The target was the SMC-Scp complex subunit ScpB from the Patescibacteria group.

Target sequence: MELDKQIEAILFWKGEPMTLADLCRALKAPSDEVKKALHILSEKLQGRGIAIIQTEEEIALATAPIARELIERVLKEELSKDLSKAALETLSIILYKGSLSRREIEYIRGVNSTTILRSLSLRGLVERTQSKIDERQFLYRGAVELYALLGITKAEDLPEFAAVQKELNAVNLESEGTLSPEDGESSEEVASETLHE

Starting minibinder sequence: DDDDEFDEMVEKYFEDSGAALIAKQIYKILYRRAQRKLKKEDPELYEELKEVFEEYFDPSNPDKILEILAAKNPDEVREKLEEYREENQ

All structures and changes in binding described here came from computation, not from measurement.

The first mutant, G18M+A19Y, was expected to be a much weaker binder than the starting design. In the binder's second helix, G18 had only grazed target R68 and L150, while A19 had rested against target P159. The mutant could not be placed reliably on the target. Two bulky side chains may have crowded a spot where the helix ran close to the surface, though their effects could not be separated. The starting sequence remained the working design.

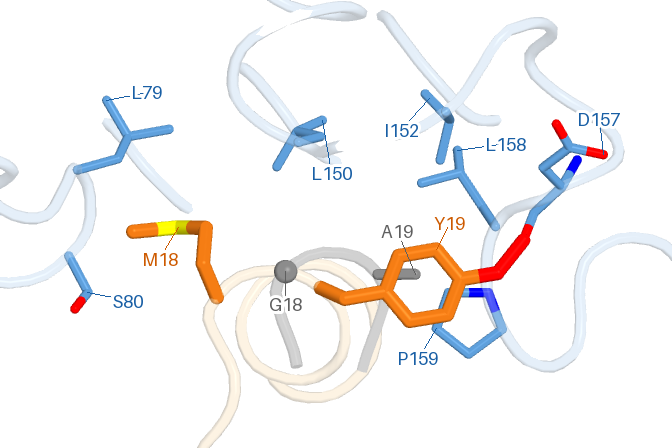
G18M+A19Y near target L79, L150, I152, L158 and P159, with old side chains in gray, new ones in orange and target residues in blue. In every panel, a dashed line is a polar contact in that particular model; the text counts only contacts that most of the models share.

A70I was expected to give a weaker binder and was dropped. Like the alanine before it, the isoleucine in the binder's fourth helix lay against target E167. Elsewhere, binder R33 gained contact with target V171, binder A19 left target P159, and binder D63 replaced its neighbor P62 against target E160. The branched side chain may have nudged the binder without finding a new partner itself.

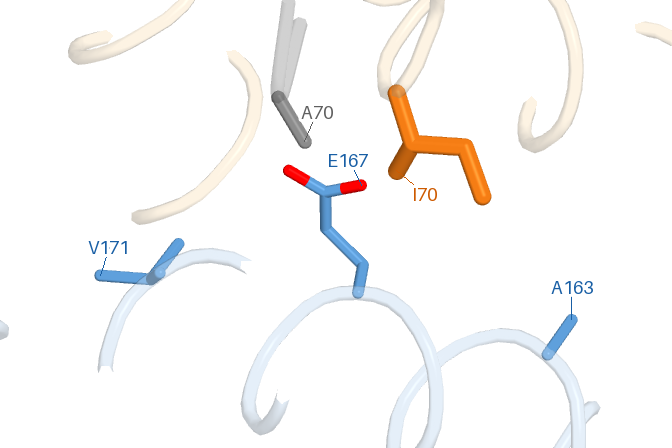
A70I with target A163, E167 and V171.

With Y13L, the design was expected to be a much stronger binder, and this mutant became the working design. Neither tyrosine nor leucine at this loop position made lasting contact with the target, but the next binder residue, F14, now settled against target P159 and E160. The benefit was probably indirect, with the smaller leucine letting the loop present its neighbor's ring to the target.

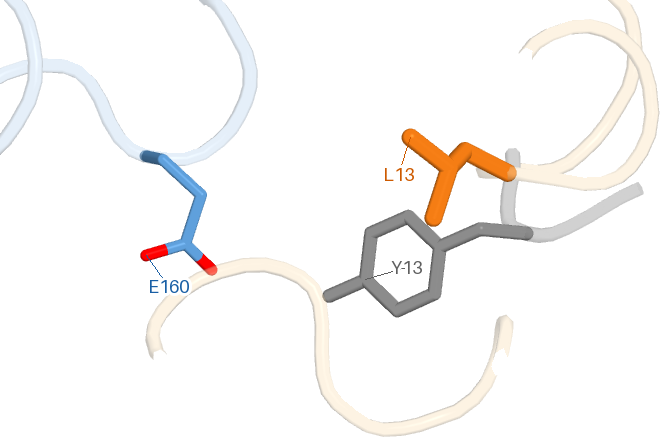
Y13L with target E160.

F14Y+S17T was expected to be a far weaker binder than the working design and was set aside. Binder F14 had covered target P159 and E160, whereas S17, in the same loop, had no stable partner on the target. No dependable model of the complex emerged, so it was unclear whether the added hydroxyl, the added methyl group or their combination was responsible.

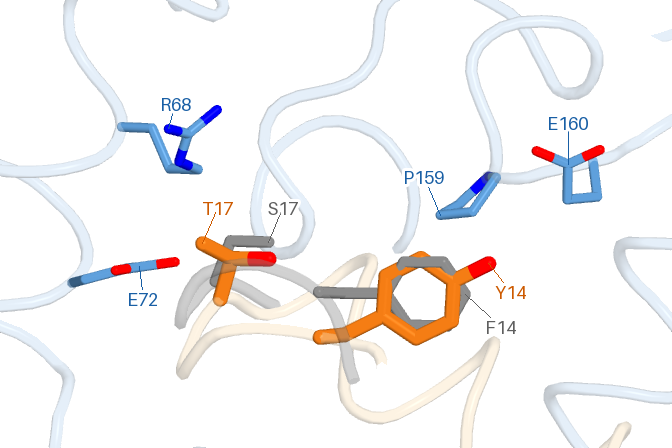
F14Y+S17T with target R68, E72, P159 and E160.

The I26R mutant was expected to be a much weaker binder and was discarded. From the second helix, binder I26 had nestled among target S92, I93, Y96 and V164. With arginine there, the binder's position became uncertain. A likely reason was that this largely nonpolar pocket suited a compact hydrocarbon side chain and offered little to offset the burial of a long, charged one.

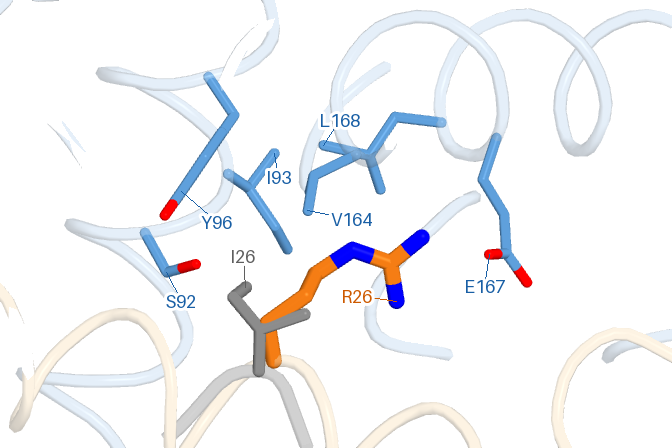
I26R among target S92, I93, Y96, V164, E167 and L168.

For G18R, the expectation was a far weaker binder, and glycine was retained. Binder G18 had just brushed target L79 and L150, and the arginine mutant had no convincing fit. Both mutants with a long side chain here had now fared badly, and this one isolated the position. That suggested the binder needed very little bulk at 18 to approach the target.

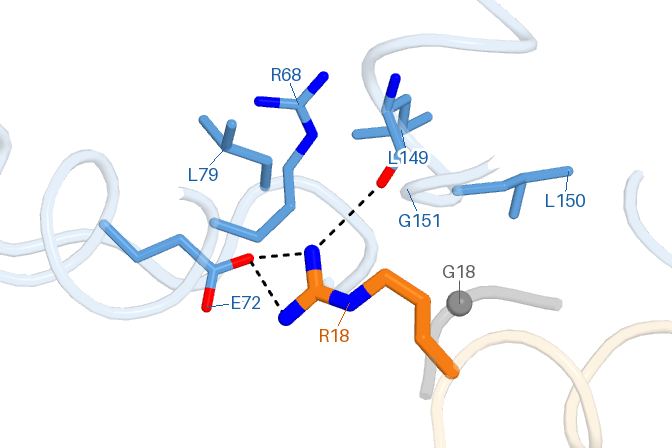
G18R with target R68, E72, L79, L149 and L150.

F14L yielded what was expected to be a much weaker binder, so it was not kept. The binder's phenylalanine had lain against target P159 and E160, and with leucine the bound arrangement could not be established. Aromatic rings often stack well on proline, and leucine, although also hydrophobic, may have lacked the flat face needed here.

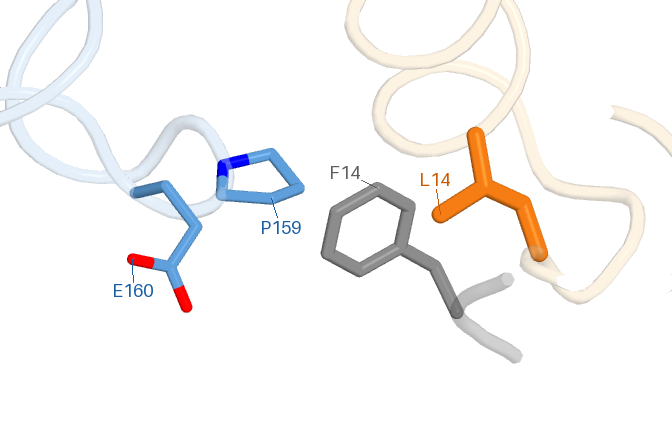
F14L beside target P159 and E160.

The next mutant, L66I, was expected to be a far weaker binder and was rejected. L66, in the binder's fourth helix, had touched target A163, V164 and E167, while the mutant gave no trustworthy placement. Isoleucine has the same size as leucine but branches closer to the backbone, so the result pointed to a need for a particular shape, either against the target or within the helix.

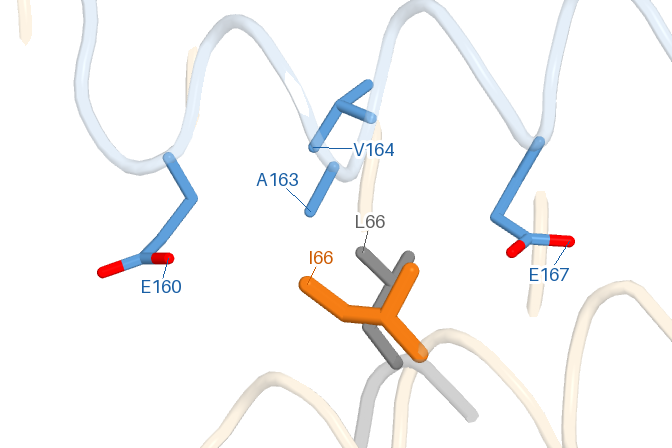
L66I with target E160, A163, V164 and E167.

A weaker binder was expected from A20S+I29L, and neither mutation was kept. In the binder's second helix, position 20 skimmed target P159 as either alanine or serine. Leucine at 29 preserved the contacts with target E89 and I93 and also reached I108. Binder R33 gained target V171, while binder P62 lost target E160. These changes did not clearly explain the outcome, but they showed that reaching another target residue was no guarantee of improvement.

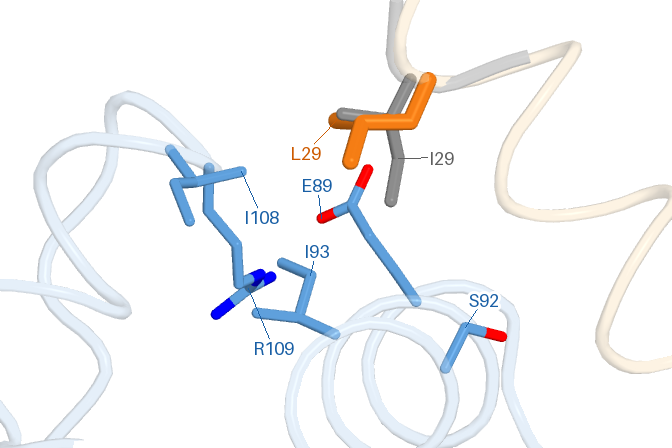
I29L with target E89, S92, I93, I108 and R109.

L30F was expected to make a stronger binder and joined Y13L in the working design. The leucine, in the binder's second helix, had made no persistent target contact, whereas phenylalanine reached target E167 and L168. Along the same helix, I22 gained target L91, Q25 gained target E89 and R33 gained target V171. The larger ring plausibly filled a gap over the target's leucine and the nonpolar stem of its glutamate, helping to seat the whole helix.

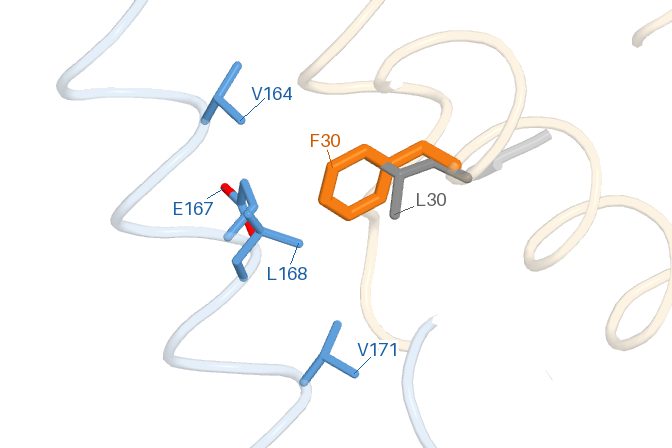
L30F with target V164, E167, L168 and V171.

Carrying R32W+P62A, the design was expected to be a much weaker binder, and the pair was dropped. Binder R32 had formed a salt bridge with target E89 and a hydrogen bond to the backbone of target R109, while binder P62 had leaned on target E160. The mutant could not be positioned with any certainty. Tryptophan could not supply the salt bridge, and removing proline may have altered the fourth helix, so either mutation could have contributed.

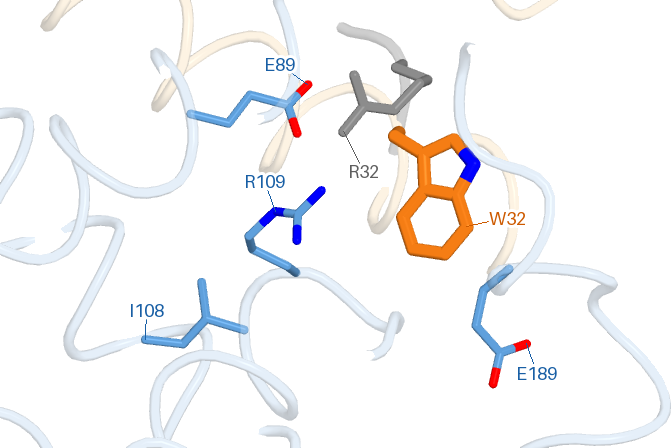
R32W with target E89, I108 and R109.

R32D+D63R was expected to be a far weaker binder and was not adopted. The swap put a negative charge where binder R32 had paired with target E89, and a positive one where binder D63 had sat near the like charge of target E160. No reliable complex was obtained. Repulsion from E89 may have outweighed any relief near E160, although neither mutation was tried alone.

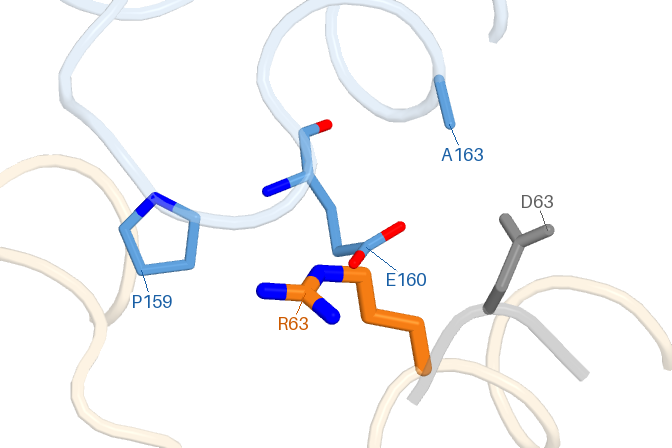
D63R, with the mutant laid onto the earlier design's pose, near target P159, E160 and A163.

E15P led to a design expected to be a weaker binder, so glutamate stayed. This binder loop position had no sustained target contact before or after, and the only new contact was between binder F30 and target V171. The interface did not account for the decline. Proline may have restricted the backbone next to binder F14.

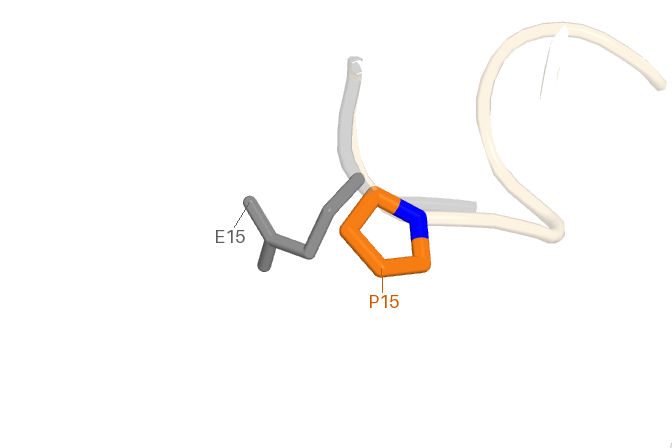
E15P, with no target residue close enough to be drawn.

The double mutant R33Y+A70N was expected to be a much weaker binder and was abandoned. Binder R33 had hydrogen bonded to the backbone of target Y107 and I108, lain against V171 and formed a salt bridge with E174. Binder A70 had touched target E167. Where the mutant would sit remained unresolved. Tyrosine probably could not replace arginine's charge and hydrogen bonds, but the asparagine may also have mattered, since enlarging A70 had already been unfavorable.

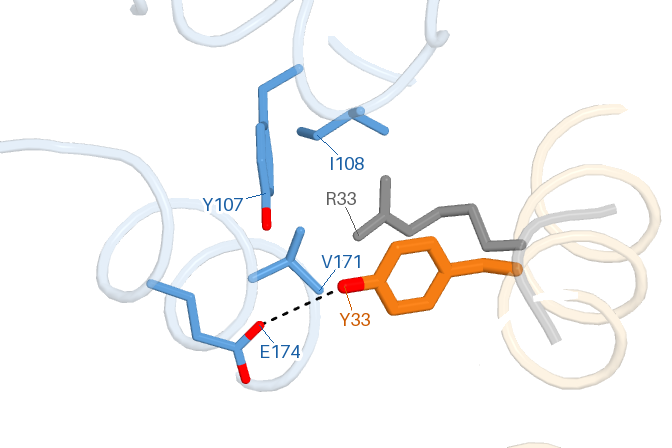
R33Y with target Y107, I108, V171 and E174.

With F14Y+K37R, a stronger binder was expected, and both mutations entered the working design. Binder F14 had by then touched only target P159, whereas tyrosine contacted both P159 and E160 and hydrogen bonded to the latter. In the second helix, arginine at 37 maintained lysine's salt bridge with target E174. Binder F30 gained target V171, while binder I26 lost target I93 and binder P62 lost target E160. The new hydrogen bond was a plausible contributor, but neither mutation could be credited alone. Tyrosine's acceptance here suggested that the earlier F14Y+S17T result had stemmed from S17T or from that pairing.

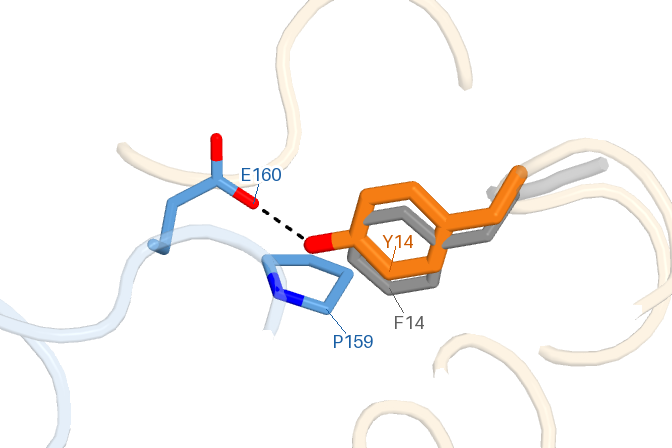
F14Y beside target P159 and E160.

D63S was expected to be neither a stronger nor a weaker binder, and the working design was unchanged. Aspartate and serine at this fourth-helix position both made only glancing contact with target E160. Binder D16 gained a salt bridge with target K76, but binder Y14 lost its hydrogen bond to target E160 and binder I22 lost target L91. These shifts may have offset one another.

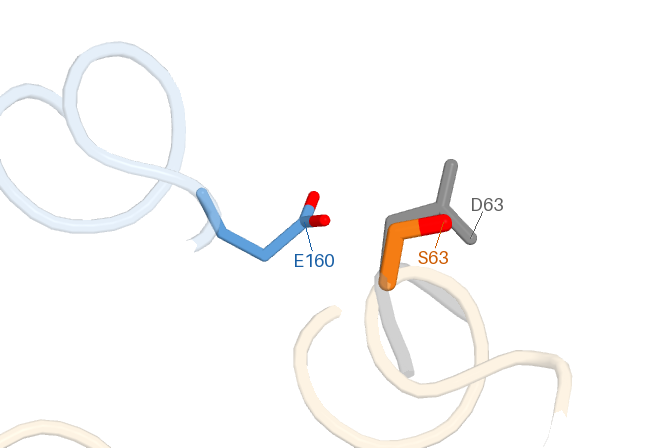
D63S beside target E160.

The L21I mutant was expected to bind about as well as the working design and was not carried forward. Binder L21, in the second helix, had touched target L88, and isoleucine added target K76 and L79. Binder D16 paired with target K76 and binder P62 regained target E160, but binder I22 lost target L91 and Y96. Contact gained at one position seemed to be paid for at the next.

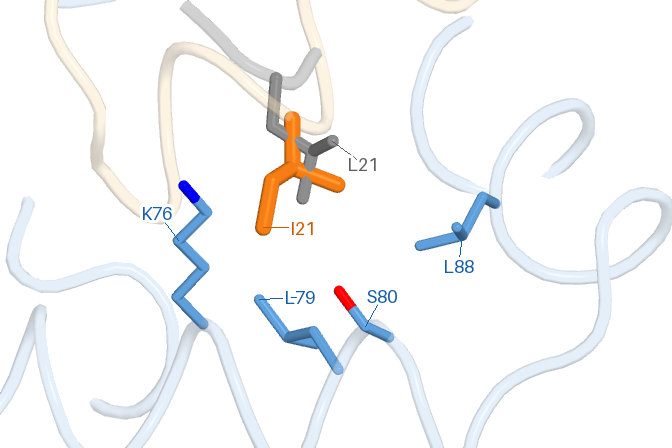
L21I with target K76, L79, S80 and L88.

For A19P, expected binding was essentially unchanged, and alanine was retained. Both residues, early in the binder's second helix, lightly brushed target L150, I152, L158 and P159. Proline is compact and often tolerated in the first turn of a helix, which may explain why it was accommodated without adding anything.

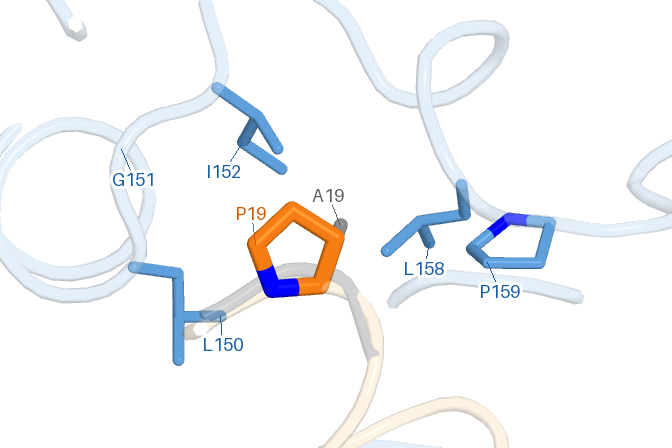
A19P with target L150, I152, L158 and P159.

The best design overall carried Y13L+F14Y+L30F+K37R. It was expected to be a much stronger binder than the starting design, and its interface was modelled with confidence.

Final sequence: DDDDEFDEMVEKLYEDSGAALIAKQIYKIFYRRAQRRLKKEDPELYEELKEVFEEYFDPSNPDKILEILAAKNPDEVREKLEEYREENQ

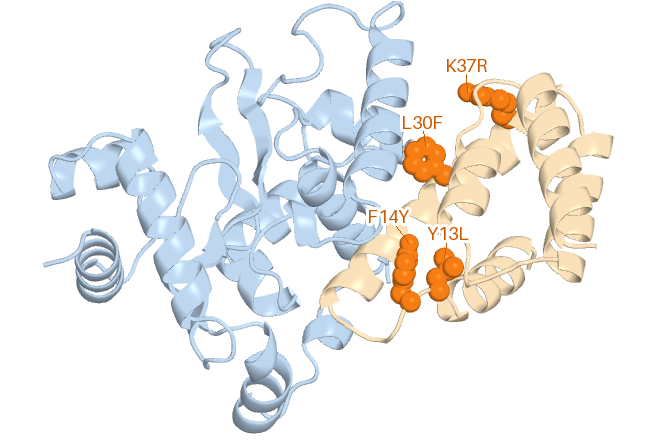
The final complex, with the target in pale blue, the binder in pale orange and the side chains of Y13L+F14Y+L30F+K37R as orange spheres.

Taken together, the predictions favored a binder whose second helix laid a hydrophobic face across the target. Binder I22 met target L91, S92, L95, Y96, L150 and L158, binder I26 met target S92, Y96 and V164, and binder I29 met target E89 and I93, with binder L21, A23 and Q25 alongside. An aromatic ring at binder position 30 extended this face to target E167, L168 and V171. Beyond it, positive side chains matched the target's glutamates: binder R32 paired with E89, and binder R33 and R37 with E174, with R33 also bonding to the target backbone.

In the binder's loop, the predictions preferred leucine to tyrosine at 13, and an aromatic ring at 14 against target P159 and E160. In the fourth helix, they favored leucine at 66 against target A163, V164 and E167, and a small alanine at 70. They argued against a long side chain at binder position 18, a buried charge at 26, proline at 15, loss of the ring at 14, and isoleucine at 66 or 70. Replacing binder R32 or R33 also looked best avoided, although that evidence came only from double mutants.